User: The target is a DUF6957 domain-containing protein from Pseudoalteromonas.

Target sequence: MKLVTKLTDWAIVEVADADIGVRSKPLFLWGIVQEDQLGRYETGHYVCTSLIKSIAPTLMQVVTKSNNTYELSGSGQRIKVSIKEFEKLIEGYSPREISQLSSTTSLN

Starting minibinder: SEEDEEEVVKEFEKDGAEILAAQRQEKDGKEYLIVLVRPKGTNRPVSYAFELDKDGRIIREVPLSIFAN

Every structure here, and every gain, loss or lack of change in binding, is a computational estimate rather than a measurement.

What does the first step, Q23F+Q25L+L36F in the binder, do?

Reply: Predicted binding is far weaker. In the parent, Q23 and Q25 hydrogen-bond to the backbone of target K53 and I55, and L36 rests against target M60. The mutations remove both polar side chains and add bulk, but the variant cannot be placed reliably, so the cause is uncertain.

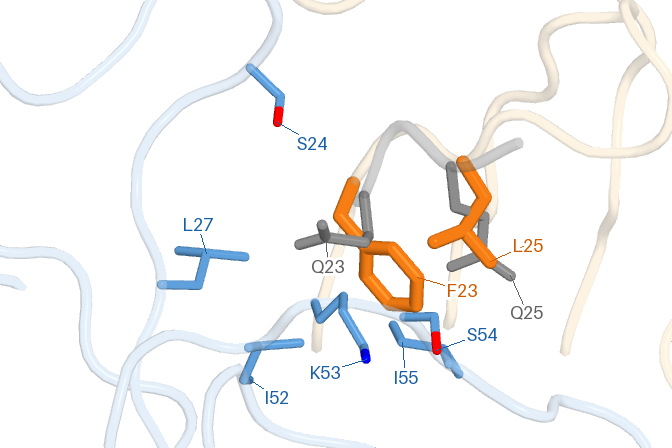
Q23F+Q25L overlaid on the parent's pose near target K53, S54 and I55, with old side chains gray, new ones orange and target residues blue. Here and below, any dashes link polar atoms that lie close in one sampled model; the text counts only contacts that most of the models share.

User: What about A21Q+P45M?

Reply: Predicted affinity decreases sharply, and no dependable complex emerges. Binder A21 grazes target I12, L27, I55 and R78, while the loop residue P45 sits against target W10, M60 and S75. Longer side chains may not fit these spaces.

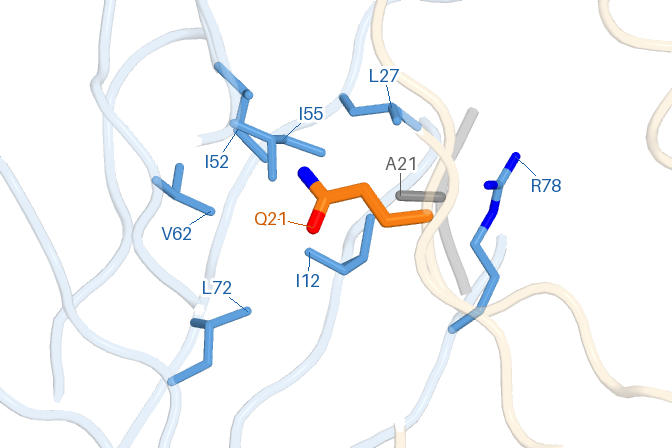
A21Q on the parent's pose, near target I12, L27 and I55.

User: And E31D+R38E+N43A?

Reply: This is expected to reduce affinity greatly. The parent's E31 forms a salt bridge with target R23, its R38 hydrogen-bonds to the backbone of target G76, and its N43 brushes target S75. The new pose is uncertain, but aspartate has less reach, and glutamate cannot donate arginine's hydrogen bond.

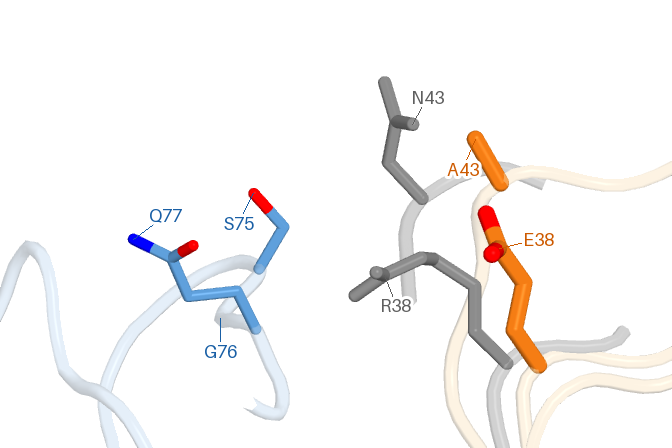
R38E+N43A on the parent's pose, beside target S75, G76 and Q77.

User: How does E18M+L20E+R24I fare?

Reply: It is predicted to bind much more weakly, with no settled pose. On the parent's first strand, E18 skims target R78, L20 lies against target Q77 and makes a backbone hydrogen bond to target R78, and R24 touches target R23. Putting a charge in leucine's place may be costly, though that mutation is not isolated.

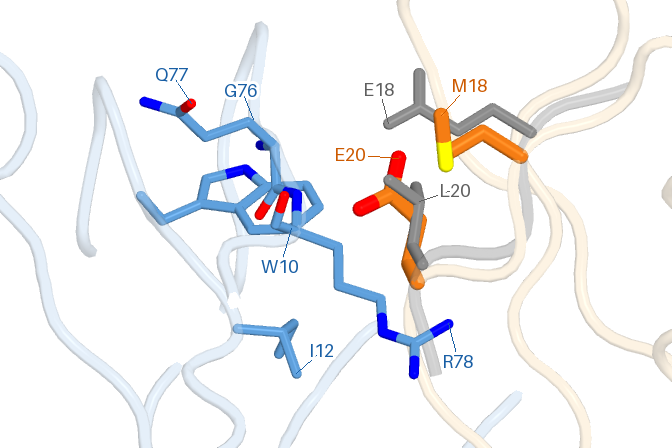
L20E+E18M near target W10, Q77 and R78.

User: What does Q23V do alone?

Reply: Predicted affinity increases, and this becomes the parent. Valine gives up the hydrogen bond to the backbone of target K53 but still contacts target I55, and binder N43 settles against target S75. A compact, strand-favoring hydrophobic residue plausibly suits the neighboring isoleucine.

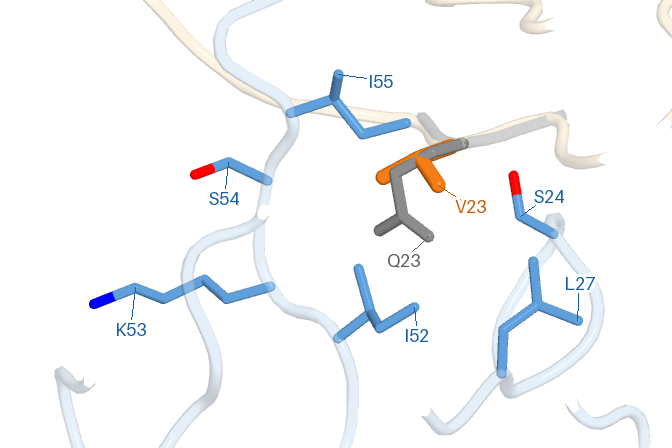
Q23V beside target I52, K53 and I55.

User: Next, L20K+A21T?

Reply: It is far inferior by the score and has no trustworthy pose. Lysine brings charge to the contact with target Q77, and threonine adds a branch near target I12 and L27. Either could disturb the strand's fit.

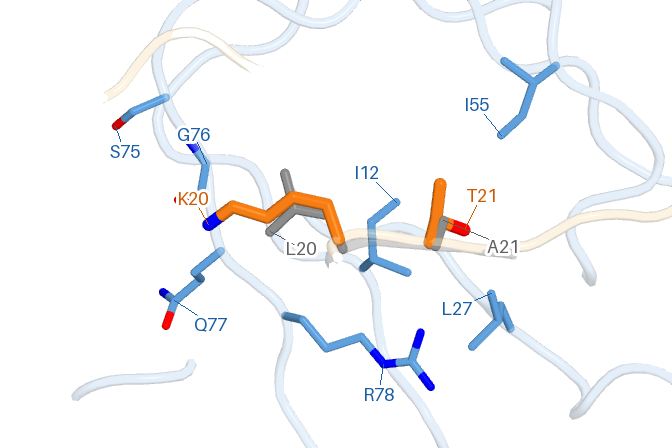
L20K+A21T on the parent's pose, near target I12, Q77 and R78.

User: What happens with I19V+R24E?

Reply: The design is predicted to bind more tightly, so both mutations carry forward. Binder position 19 only grazes target R78, before and after. Binder R24 hydrogen-bonds to target S24 but holds its positive charge close to target R23, whereas E24 lightly touches target R23, S24 and K53. Relief of repulsion is a likely explanation, although the two mutations are not separated.

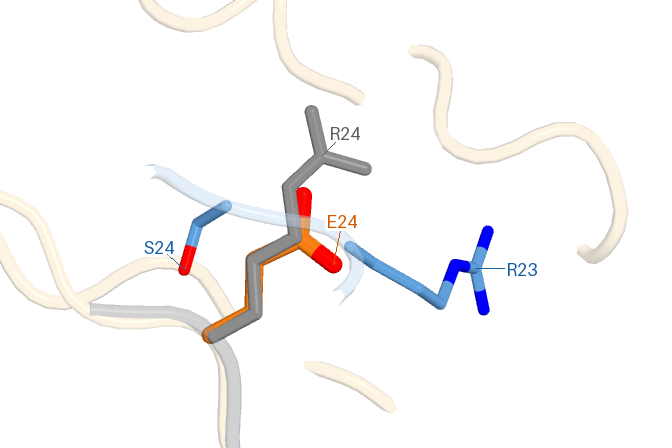
R24E beside target R23 and S24.

User: And L20N+L64A?

Reply: Predicted binding is much weaker. Binder N20 shifts toward target W10, S75 and G76, losing leucine's contact with target Q77 and the backbone bond to target R78. Binder A64 hardly reaches target P57, which L64 covers. Binder R38 also loses its bonds to the target backbone, and new salt bridges from binder E5 to target K25 and R78 apparently do not compensate.

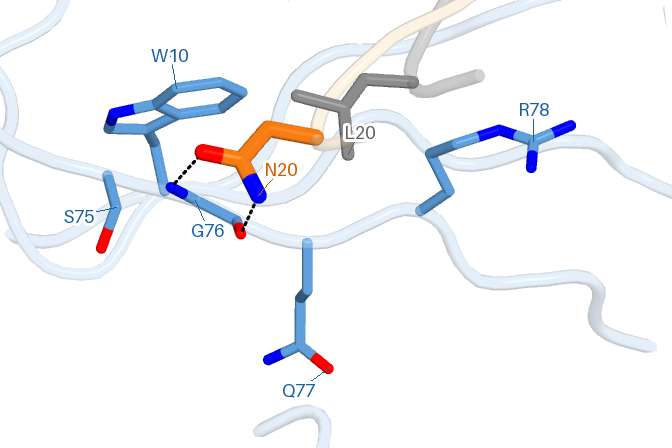
L20N among target W10, G76, Q77 and R78.

User: What about E2N+A21Y+L36V?

Reply: A large decrease in affinity is predicted, with the pose unresolved. The parent's E2 is peripheral, but its A21 meets target I12 and its L36 meets target M60. Tyrosine may crowd the former site, and valine may fall short of the latter.

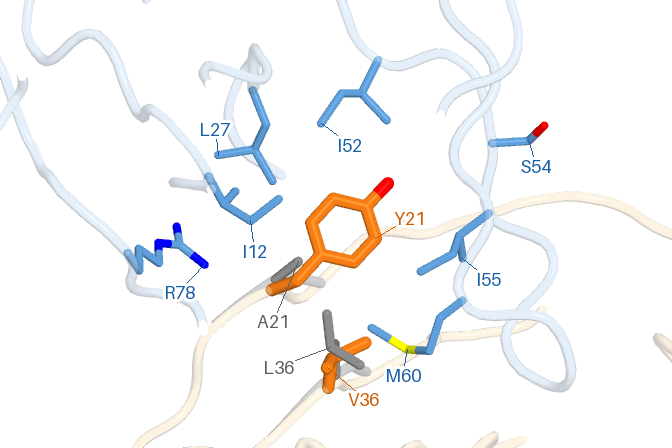
A21Y+L36V near target I12, I55 and M60.

User: How about V23F+E24R+Q25L?

Reply: This variant is predicted to bind far more weakly. It enlarges the residue against target I55, restores positive charge near target R23 and removes the side-chain bond to the backbone of target I55. Without a reliable pose, all three remain suspects.

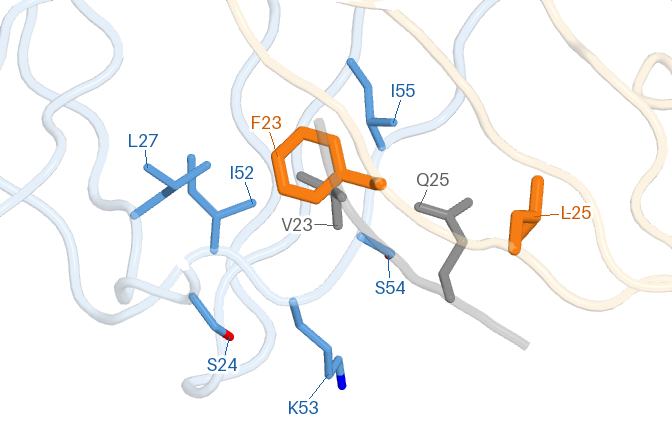
V23F+Q25L near target I52, S54 and I55.

User: What does T42S+S47P+E61Q do?

Reply: It is expected to enhance affinity and becomes the parent. On the binder's third strand, S47 contacts target P57, while P47 reaches target M60 as well. Binder L36 also picks up target I55. Binder positions 42 and 61 make no lasting contact, so fuller coverage of this hydrophobic patch by proline is a plausible, though unisolated, cause.

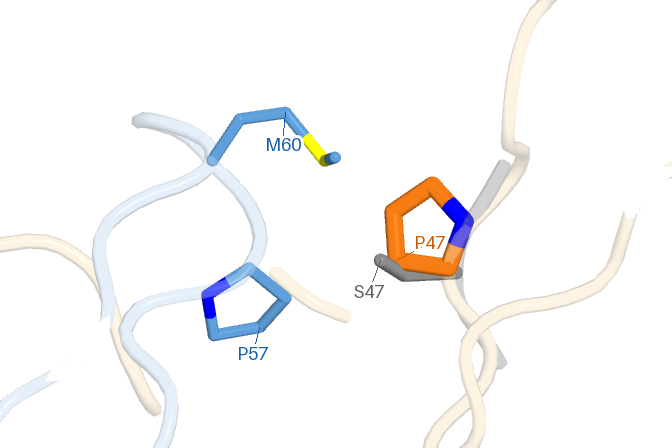
S47P beside target P57 and M60.

User: And Q25L by itself?

Reply: Predicted affinity decreases steeply. Leucine still lies against target S54 but cannot make glutamine's hydrogen bond to the backbone of target I55, and contacts shift at binder V23 and E24. This suggests that the bond matters, and its loss may also contribute to the earlier steps containing Q25L.

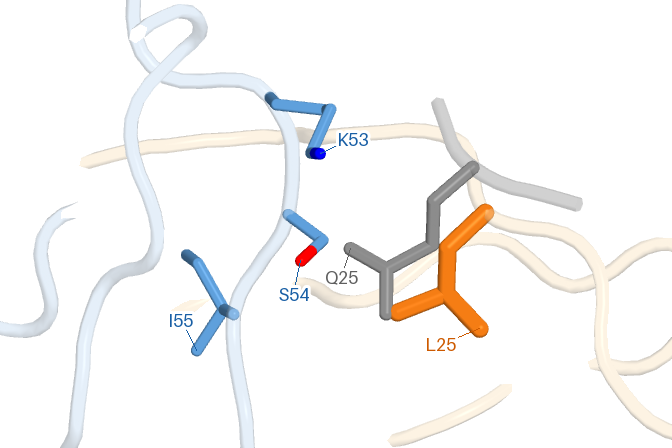
Q25L beside target K53, S54 and I55.

User: What about Y48H+I58V?

Reply: Predicted binding is about the same, and the parent stays. Neither binder position touches the target consistently. Binder V23 and L36 lose contact with target I52 and I55, respectively, at no evident cost.

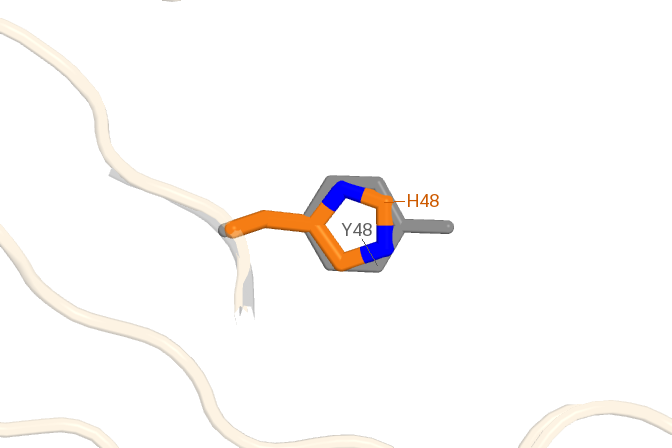
Y48H, with no target residue near enough to draw.

User: And D28N?

Reply: Predicted affinity is essentially unchanged, so the mutation is not kept. This binder loop position has no stable target contact, with or without its charge.

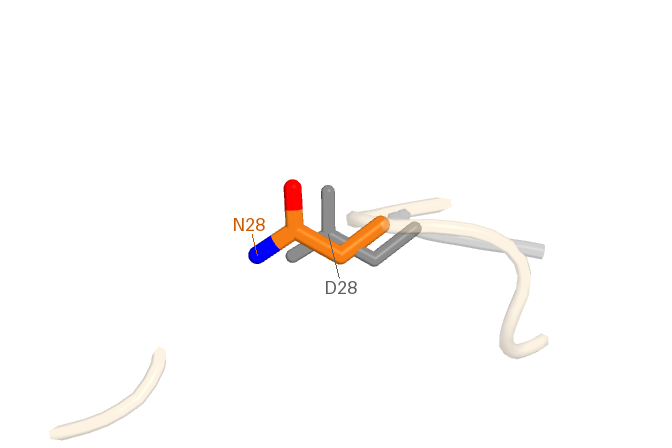
D28N, with no target residue in drawing range.

User: How does E18K+Q25Y+L36A fare?

Reply: By the score it is far inferior, and its placement is uncertain. Lysine puts a like charge near target R78, tyrosine replaces the glutamine that bonds to target I55, and alanine removes most of the side chain covering target I55 and M60. Each could contribute.

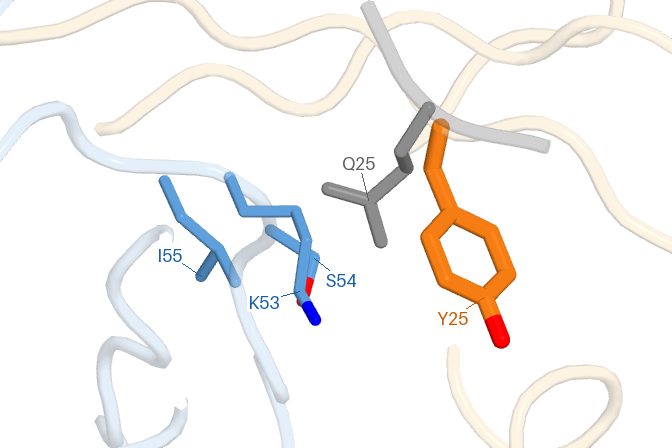
Q25Y on the parent's pose, beside target K53, S54 and I55.

User: What happens with L20M+F67Y?

Reply: Predicted binding is weaker. Binder M20 keeps target Q77 and adds target W10, but the backbone bond to target R78 now comes from binder V19. Binder Y67 stays on target P57 and gains a backbone hydrogen bond with target T58. Binder V23 and E24 lose contact with target I52 and S24, so a shifted first strand may outweigh the gains.

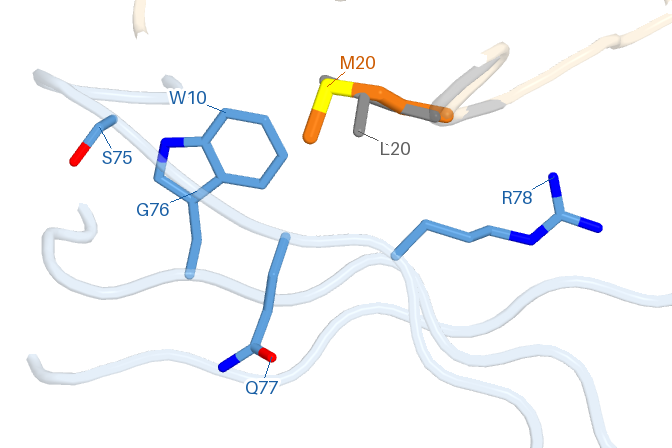
L20M near target W10, Q77 and R78.

User: And Y48H alone?

Reply: Predicted affinity holds about level, and the parent is retained. Neither side chain engages the target steadily. Binder L36 trades target I55 for target W10 with little apparent effect.

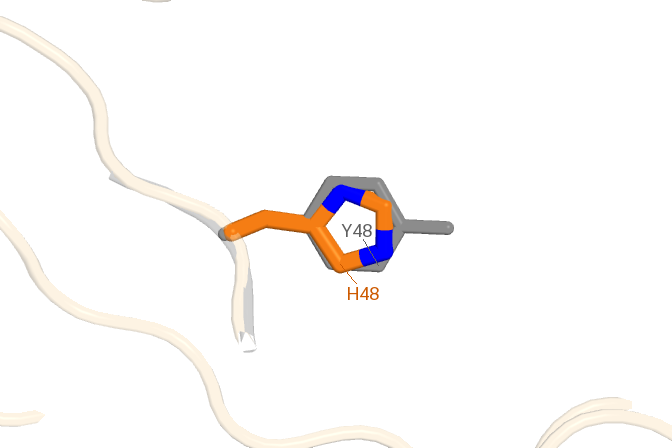
Y48H, with no target residue close enough to show.

User: Which design is best overall, and what does this target want?

Reply: The best carries I19V+Q23V+R24E+T42S+S47P+E61Q. It is predicted to bind far more tightly than the starting design, and its interface is modelled with confidence.

Final sequence: SEEDEEEVVKEFEKDGAEVLAAVEQEKDGKEYLIVLVRPKGSNRPVPYAFELDKDGRIIRQVPLSIFAN

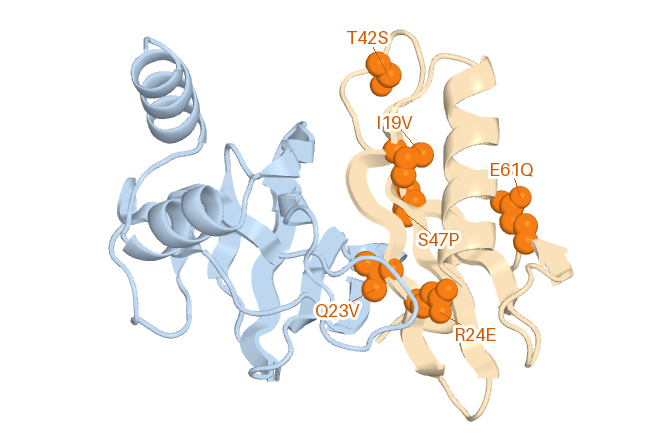
The whole final complex, with the target pale blue, the binder pale orange and side chains that differ from the start as orange spheres.

The predictions favor a first binder strand that fits closely along the target. Its L20 contacts target Q77 and bonds through the backbone to target R78, its small A21 sits against target I12, and its compact V23 covers target I52 and I55. Binder E24 forms a salt bridge with target R23 in the final model, and binder Q25 hydrogen-bonds to the backbone of target I55. The evidence is cleanest for V23 and Q25, where single mutations isolate the effect.

They also favor hydrophobic cover over target W10, I55, P57 and M60, supplied by binder I34, L36, P45, P47, L64 and F67, with binder R38 donating hydrogen bonds to the backbone of target S75 and G76.

The clearest thing to avoid is trading binder Q25 for a side chain that cannot hydrogen-bond. Combined mutations also argue, less directly, against polar or charged residues at binder position 20, larger ones at 21, phenylalanine at 23, positive charge at 24 and resizing L36. The mutations tried at binder positions 28, 48 and 58, which lack steady target contacts, leave predicted binding much as it is.